Mutating a nanobody against an FRG domain-containing protein

The target is an FRG domain-containing protein from Gammaproteobacteria: MNNEINCISDYLTLAPALESDVLLLFRGQGGHFPLHPKIARNDPHQDTTALEKEMLGELSRRLASNSGFTTMSEWDKLAYAQHYGLATRLLDWTTNPLVALWFACSDLDETSDGRVYMIVTTENMFLDAAKDRSPFYLSRTKIWKPNINNSRIASQNGWFTVHRYSKKDNQFVHLGANKEFSNEIISRVVPGNRKAALLKQLDKLGINHEFIYQGVEGTCNYINWMNGIR

The starting nanobody, numbered sequentially along its chain, is: DVQLVESGGGLVQPGGSLRLSCAASGDIPGGGERGWYRQAPGKQRELVATIAGSGYKQYADSVKGRFTISRDNAKNTVYLQMNSLRPEDTAVYYCNADPVGDLRAPGGYWGQGTLVTVSS

All structures and binding effects here are computational predictions, with no experimental measurement behind them.

Problem 1. The starting nanobody is the first reference. Its CDR2 residue Ser54 hydrogen-bonds to target Glu184 through both backbone and side chain. Would you expect mutating serine 54 to tyrosine to loosen its hold?

Solution. Yes, the predicted hold is far looser, and the mutation is dropped. No reliable binding arrangement emerges. The bulky ring probably cannot place its hydroxyl where serine does.

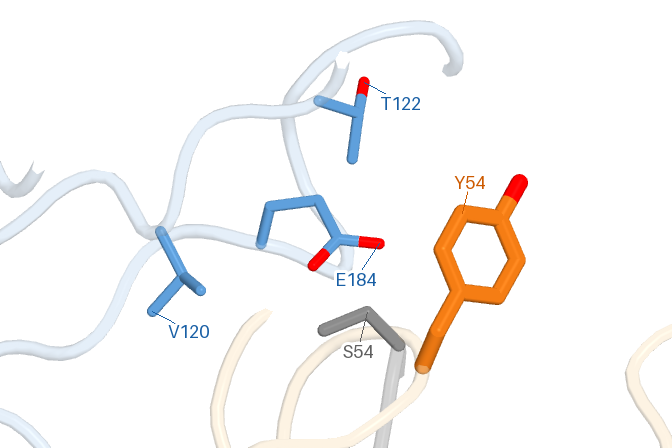
Serine 54 to tyrosine near target Val120, Thr122 and Glu184, with the old side chain gray, the new one orange and target residues blue. Dashes in these pictures mark polar contacts in a single prediction; only those that persist from model to model count as bonds in the text.

Problem 2. In CDR2, Gly53 forms a backbone-to-backbone hydrogen bond with target Asn183. Should you expect glycine 53 to leucine to boost binding?

Solution. No, expect a steep decline in predicted binding, so glycine stays. The variant cannot be placed with confidence. Such a close backbone approach may leave no room for leucine.

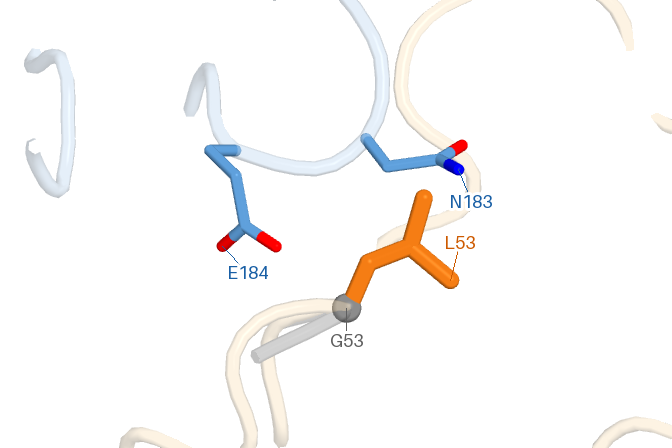
Glycine 53 to leucine, overlaid on the reference pose, beside target Asn183 and Glu184.

Problem 3. Were the nanobody to carry glycine 53 to glutamine, at that same backbone contact with target Asn183, how would it fare?

Solution. It is predicted to fare far worse than the reference, which stands. Again the pose is uncertain. Since polar and nonpolar replacements both suffer, the position probably needs glycine's smallness or backbone flexibility.

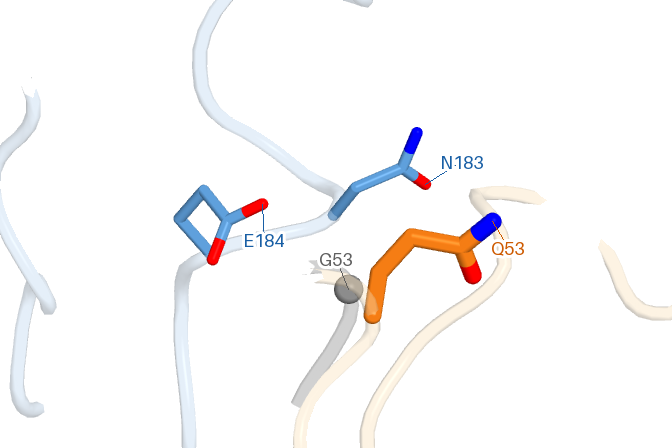
Glycine 53 to glutamine beside target Asn183 and Glu184.

Problem 4. In CDR2, Thr50 grazes target Arg188, while Tyr56 rests against target Leu24, Met118, Val120 and Ile186. Briefly: what do threonine 50 to serine and tyrosine 56 to lysine together do to predicted binding?

Solution. They greatly impair predicted binding, and neither is kept. No dependable pose is found. Putting a charge on that hydrophobic patch is a plausible cause, but this round cannot separate the mutations.

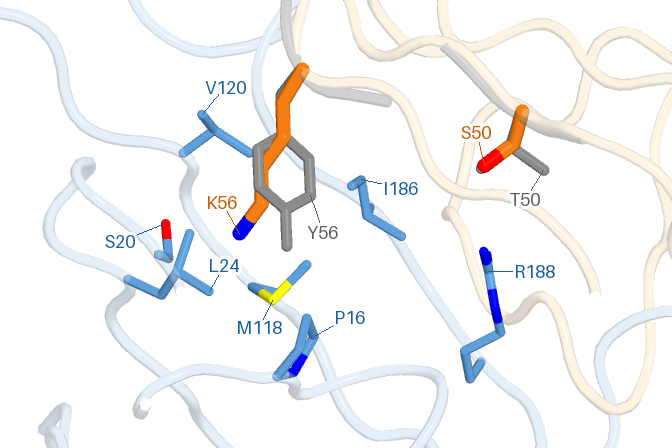
Threonine 50 to serine and tyrosine 56 to lysine, overlaid on the reference pose, with target Leu24, Met118, Val120, Ile186 and Arg188.

Problem 5. In CDR3, Val100 nestles against target Tyr117, Gly176 and Ile185, and Gly101 bonds backbone to backbone with that Gly176. Characterise the joint effect of valine 100 to methionine and glycine 101 to asparagine.

Solution. It is strongly unfavourable: modelled binding suffers, and both are discarded. The complex has no trustworthy arrangement. Either larger side chain could crowd the loop.

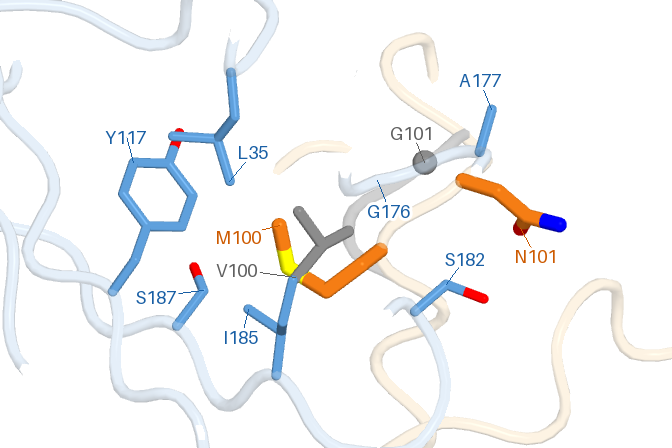
Valine 100 to methionine and glycine 101 to asparagine near target Tyr117, Gly176 and Ile185.

Problem 6. Ala52 in CDR2 touches target Ile186. Is the alanine 52 to valine variant predicted to bind less well than the reference?

Solution. No, far better binding is predicted, and this variant becomes the reference. Val52 contacts target Val120 and Glu184 as well as Ile186, so its extra methyl groups probably fill spare space against the strands. Elsewhere, nanobody Tyr56 reaches target Val22, and framework Arg45 and Glu46 gain backbone bonds to the target's N-terminus, while Trp110 loses contact there.

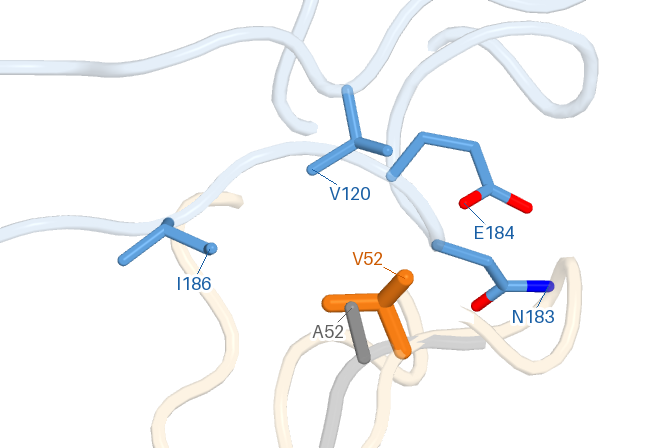
Alanine 52 to valine with target Val120, Glu184 and Ile186.

Problem 7. Gly31 in CDR1 only brushes target Asn183, and nanobody Val100 still meets target Tyr117, Gly176 and Ile185. Would you expect glycine 31 to threonine plus valine 100 to glutamine to loosen the hold?

Solution. No, the predicted hold is about the same, and the reference is retained. Thr31 hydrogen-bonds to target Asn183 through backbone and side chain, while Gln100 keeps target Tyr117 and Ile185 but loses Gly176. Backbone bonds from nanobody Gly30, Arg45 and Glu46 also disappear, so gains and losses may cancel.

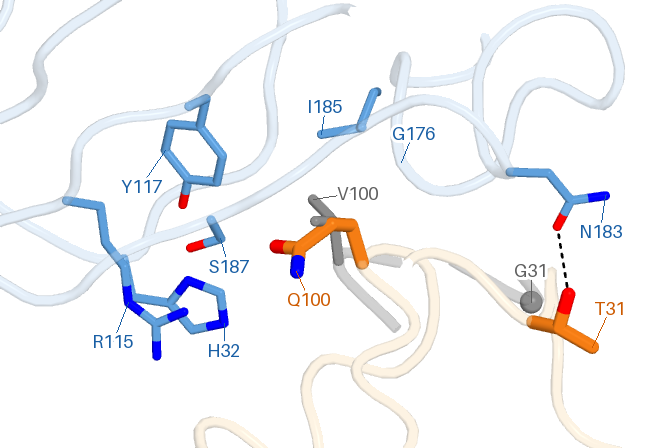
Glycine 31 to threonine and valine 100 to glutamine with target Tyr117, Gly176, Asn183 and Ile185.

Problem 8. Nanobody Ser54 still hydrogen-bonds to target Glu184. Should you expect serine 54 to alanine to boost binding?

Solution. No, a large decline is predicted, so serine remains. No convincing pose forms. Alanine removes only the hydroxyl and tyrosine displaces it, which suggests that a short hydrogen-bond donor is what the target's carboxylate needs.

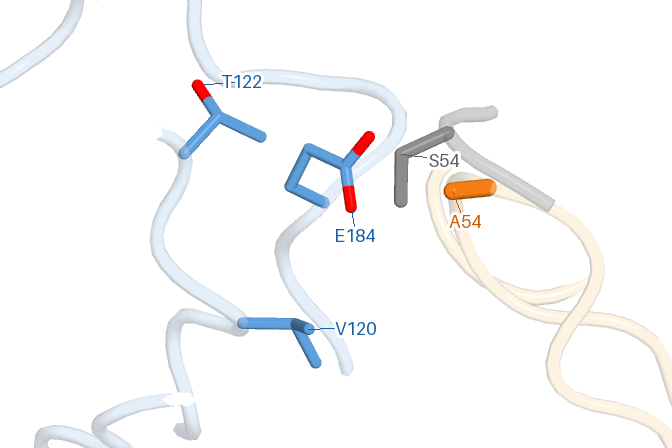
Serine 54 to alanine near target Val120, Thr122 and Glu184.

Problem 9. Nanobody Tyr56 now lies against target Ser20, Val22 and Val120. Were the nanobody to carry tyrosine 56 to arginine, how would it fare?

Solution. It is expected to fare far worse than the reference and is set aside. Its placement on the target is unresolved. This largely nonpolar surface seems to suit a ring better than a flexible, charged chain, consistent with lysine in round 4.

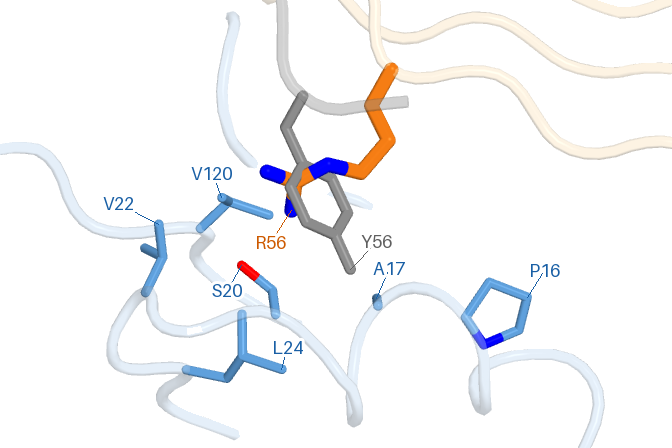
Tyrosine 56 to arginine near target Ser20, Val22, Leu24 and Val120.

Problem 10. Nanobody Gly31 scarcely meets target Asn183, and Gly107 in CDR3 scarcely meets target Arg115. Briefly: what do glycine 31 to isoleucine and glycine 107 to tyrosine together do to predicted binding?

Solution. They improve predicted binding, and both enter the reference. Ile31 leans on target Asn183 and bonds to it through the backbone, though nanobody Gly30 loses its bond to target Ser182. Tyr107 hydrogen-bonds to target Asp113 and contacts Val189. Both sites apparently have room to spare, but neither mutation can be credited alone.

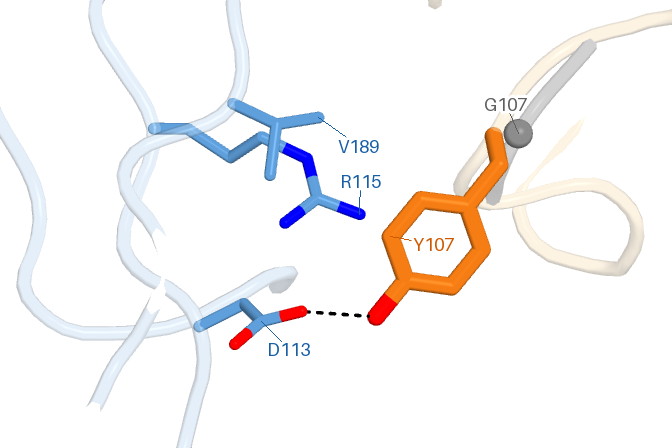
Glycine 107 to tyrosine with target Asp113, Arg115 and Val189.

Problem 11. In the reference, CDR2 residue Gln58 hydrogen-bonds to the backbone of target Thr13 and touches target Pro16. Characterise the effect of glutamine 58 to isoleucine.

Solution. It is favourable: computed binding improves, and the mutation is carried forward. Ile58 gives up the hydrogen bond but stays against target Pro16, while nanobody Tyr56 regains target Leu24. A nonpolar partner for the proline ring may be worth more than the lost bond.

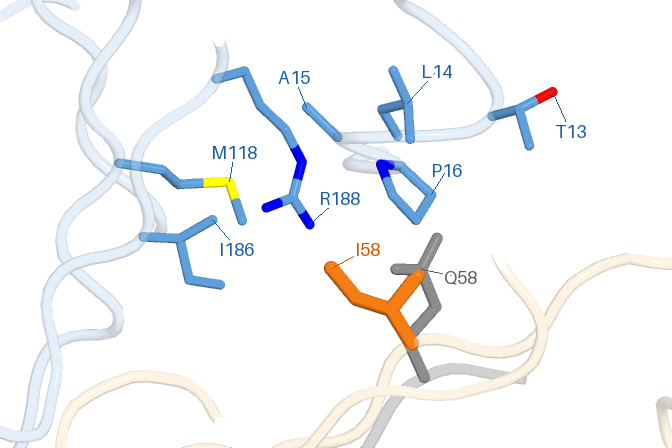
Glutamine 58 to isoleucine near target Thr13, Leu14 and Pro16.

Problem 12. Glu33 in CDR1 lies against target Ile186 and forms a salt bridge with target Arg188. Is the glutamate 33 to arginine variant expected to bind less well than the reference?

Solution. Yes, much weaker binding is predicted, so glutamate stays. Arg33 still touches target Ile186, but the salt bridge is gone and like charges probably repel. Nanobody Gly53 and Tyr56 rearrange their contacts, and Gly101 loses its bond to target Gly176.

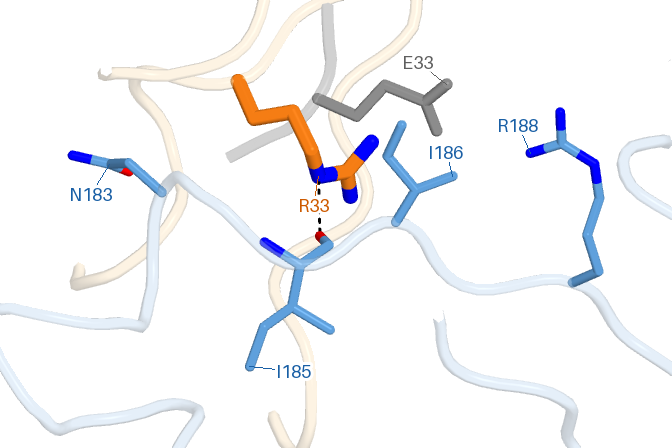
Glutamate 33 to arginine with target Ile186 and Arg188.

Problem 13. Asp98 in CDR3 now makes only glancing contact with target Asn3 and Ser187. Would you expect aspartate 98 to methionine to loosen the hold?

Solution. No, the modelled hold is essentially unchanged, and the reference stands. Met98 settles against target Ser187. Nanobody Tyr56 and Val100 gain contacts while Gly101 and Pro106 lose some, perhaps an even trade.

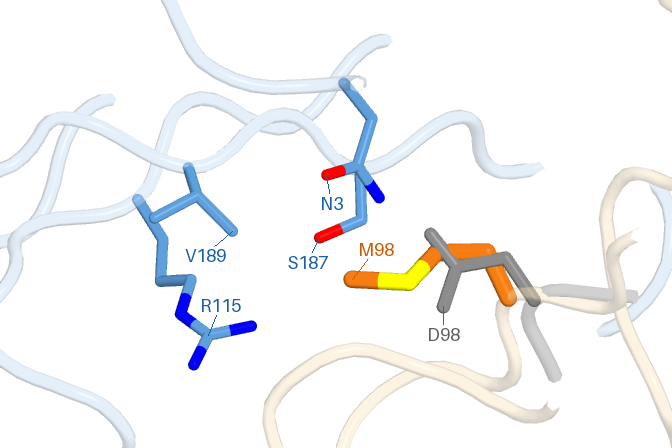
Aspartate 98 to methionine near target Asn3 and Ser187.

Problem 14. Nanobody Glu33 still touches target Ile186 and pairs with target Arg188. Should you expect glutamate 33 to aspartate to boost binding?

Solution. No, expect a sharp decline in predicted binding, and the mutation is dropped. No secure pose is obtained. Aspartate keeps the charge but is shorter, so reach probably matters too.

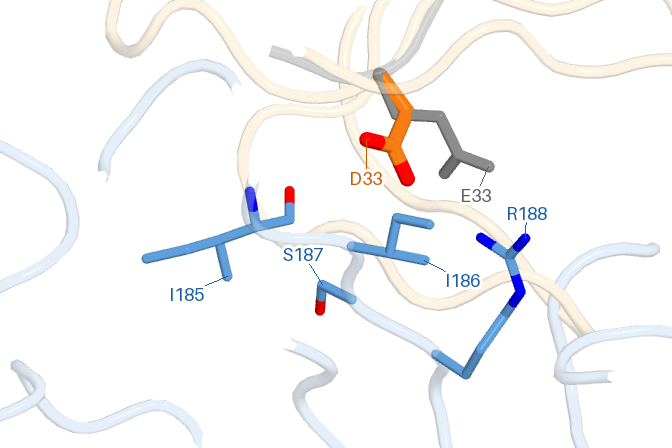
Glutamate 33 to aspartate, overlaid on the reference pose, near target Ile186 and Arg188.

The best design overall comes from round 11 and carries Ile31, Val52, Ile58 and Tyr107. Its interface is confidently modelled, and it is predicted to bind far better than the start: DVQLVESGGGLVQPGGSLRLSCAASGDIPGIGERGWYRQAPGKQRELVATIVGSGYKIYADSVKGRFTISRDNAKNTVYLQMNSLRPEDTAVYYCNADPVGDLRAPYGYWGQGTLVTVSS

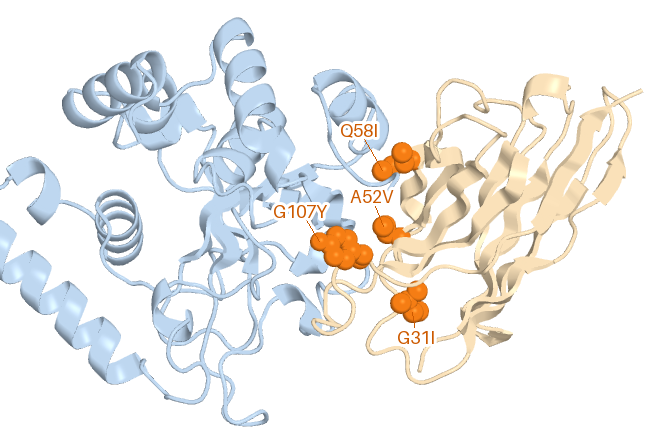
The final complex, with the target pale blue, the nanobody pale orange and side chains that differ from the start as orange spheres.

The predictions favour a binder that grips the target from Asn183 to Arg188 with precisely sized residues: Glu33 for target Arg188, Gly53 for the backbone of target Asn183, and Ser54 for target Glu184. Alongside, they favour nonpolar coverage, with Val52 against target Val120 and Ile186, aromatic Tyr56 over target Val22, Leu24 and Val120, and Ile58 beside target Pro16. Ile31 and Tyr107 are favoured as a pair, while position 98 appears tolerant.

The predictions argue against shortening Glu33 or reversing its charge, enlarging Gly53, removing or displacing the hydroxyl of Ser54, putting a positive charge at position 56, and combining Met100 with Asn101.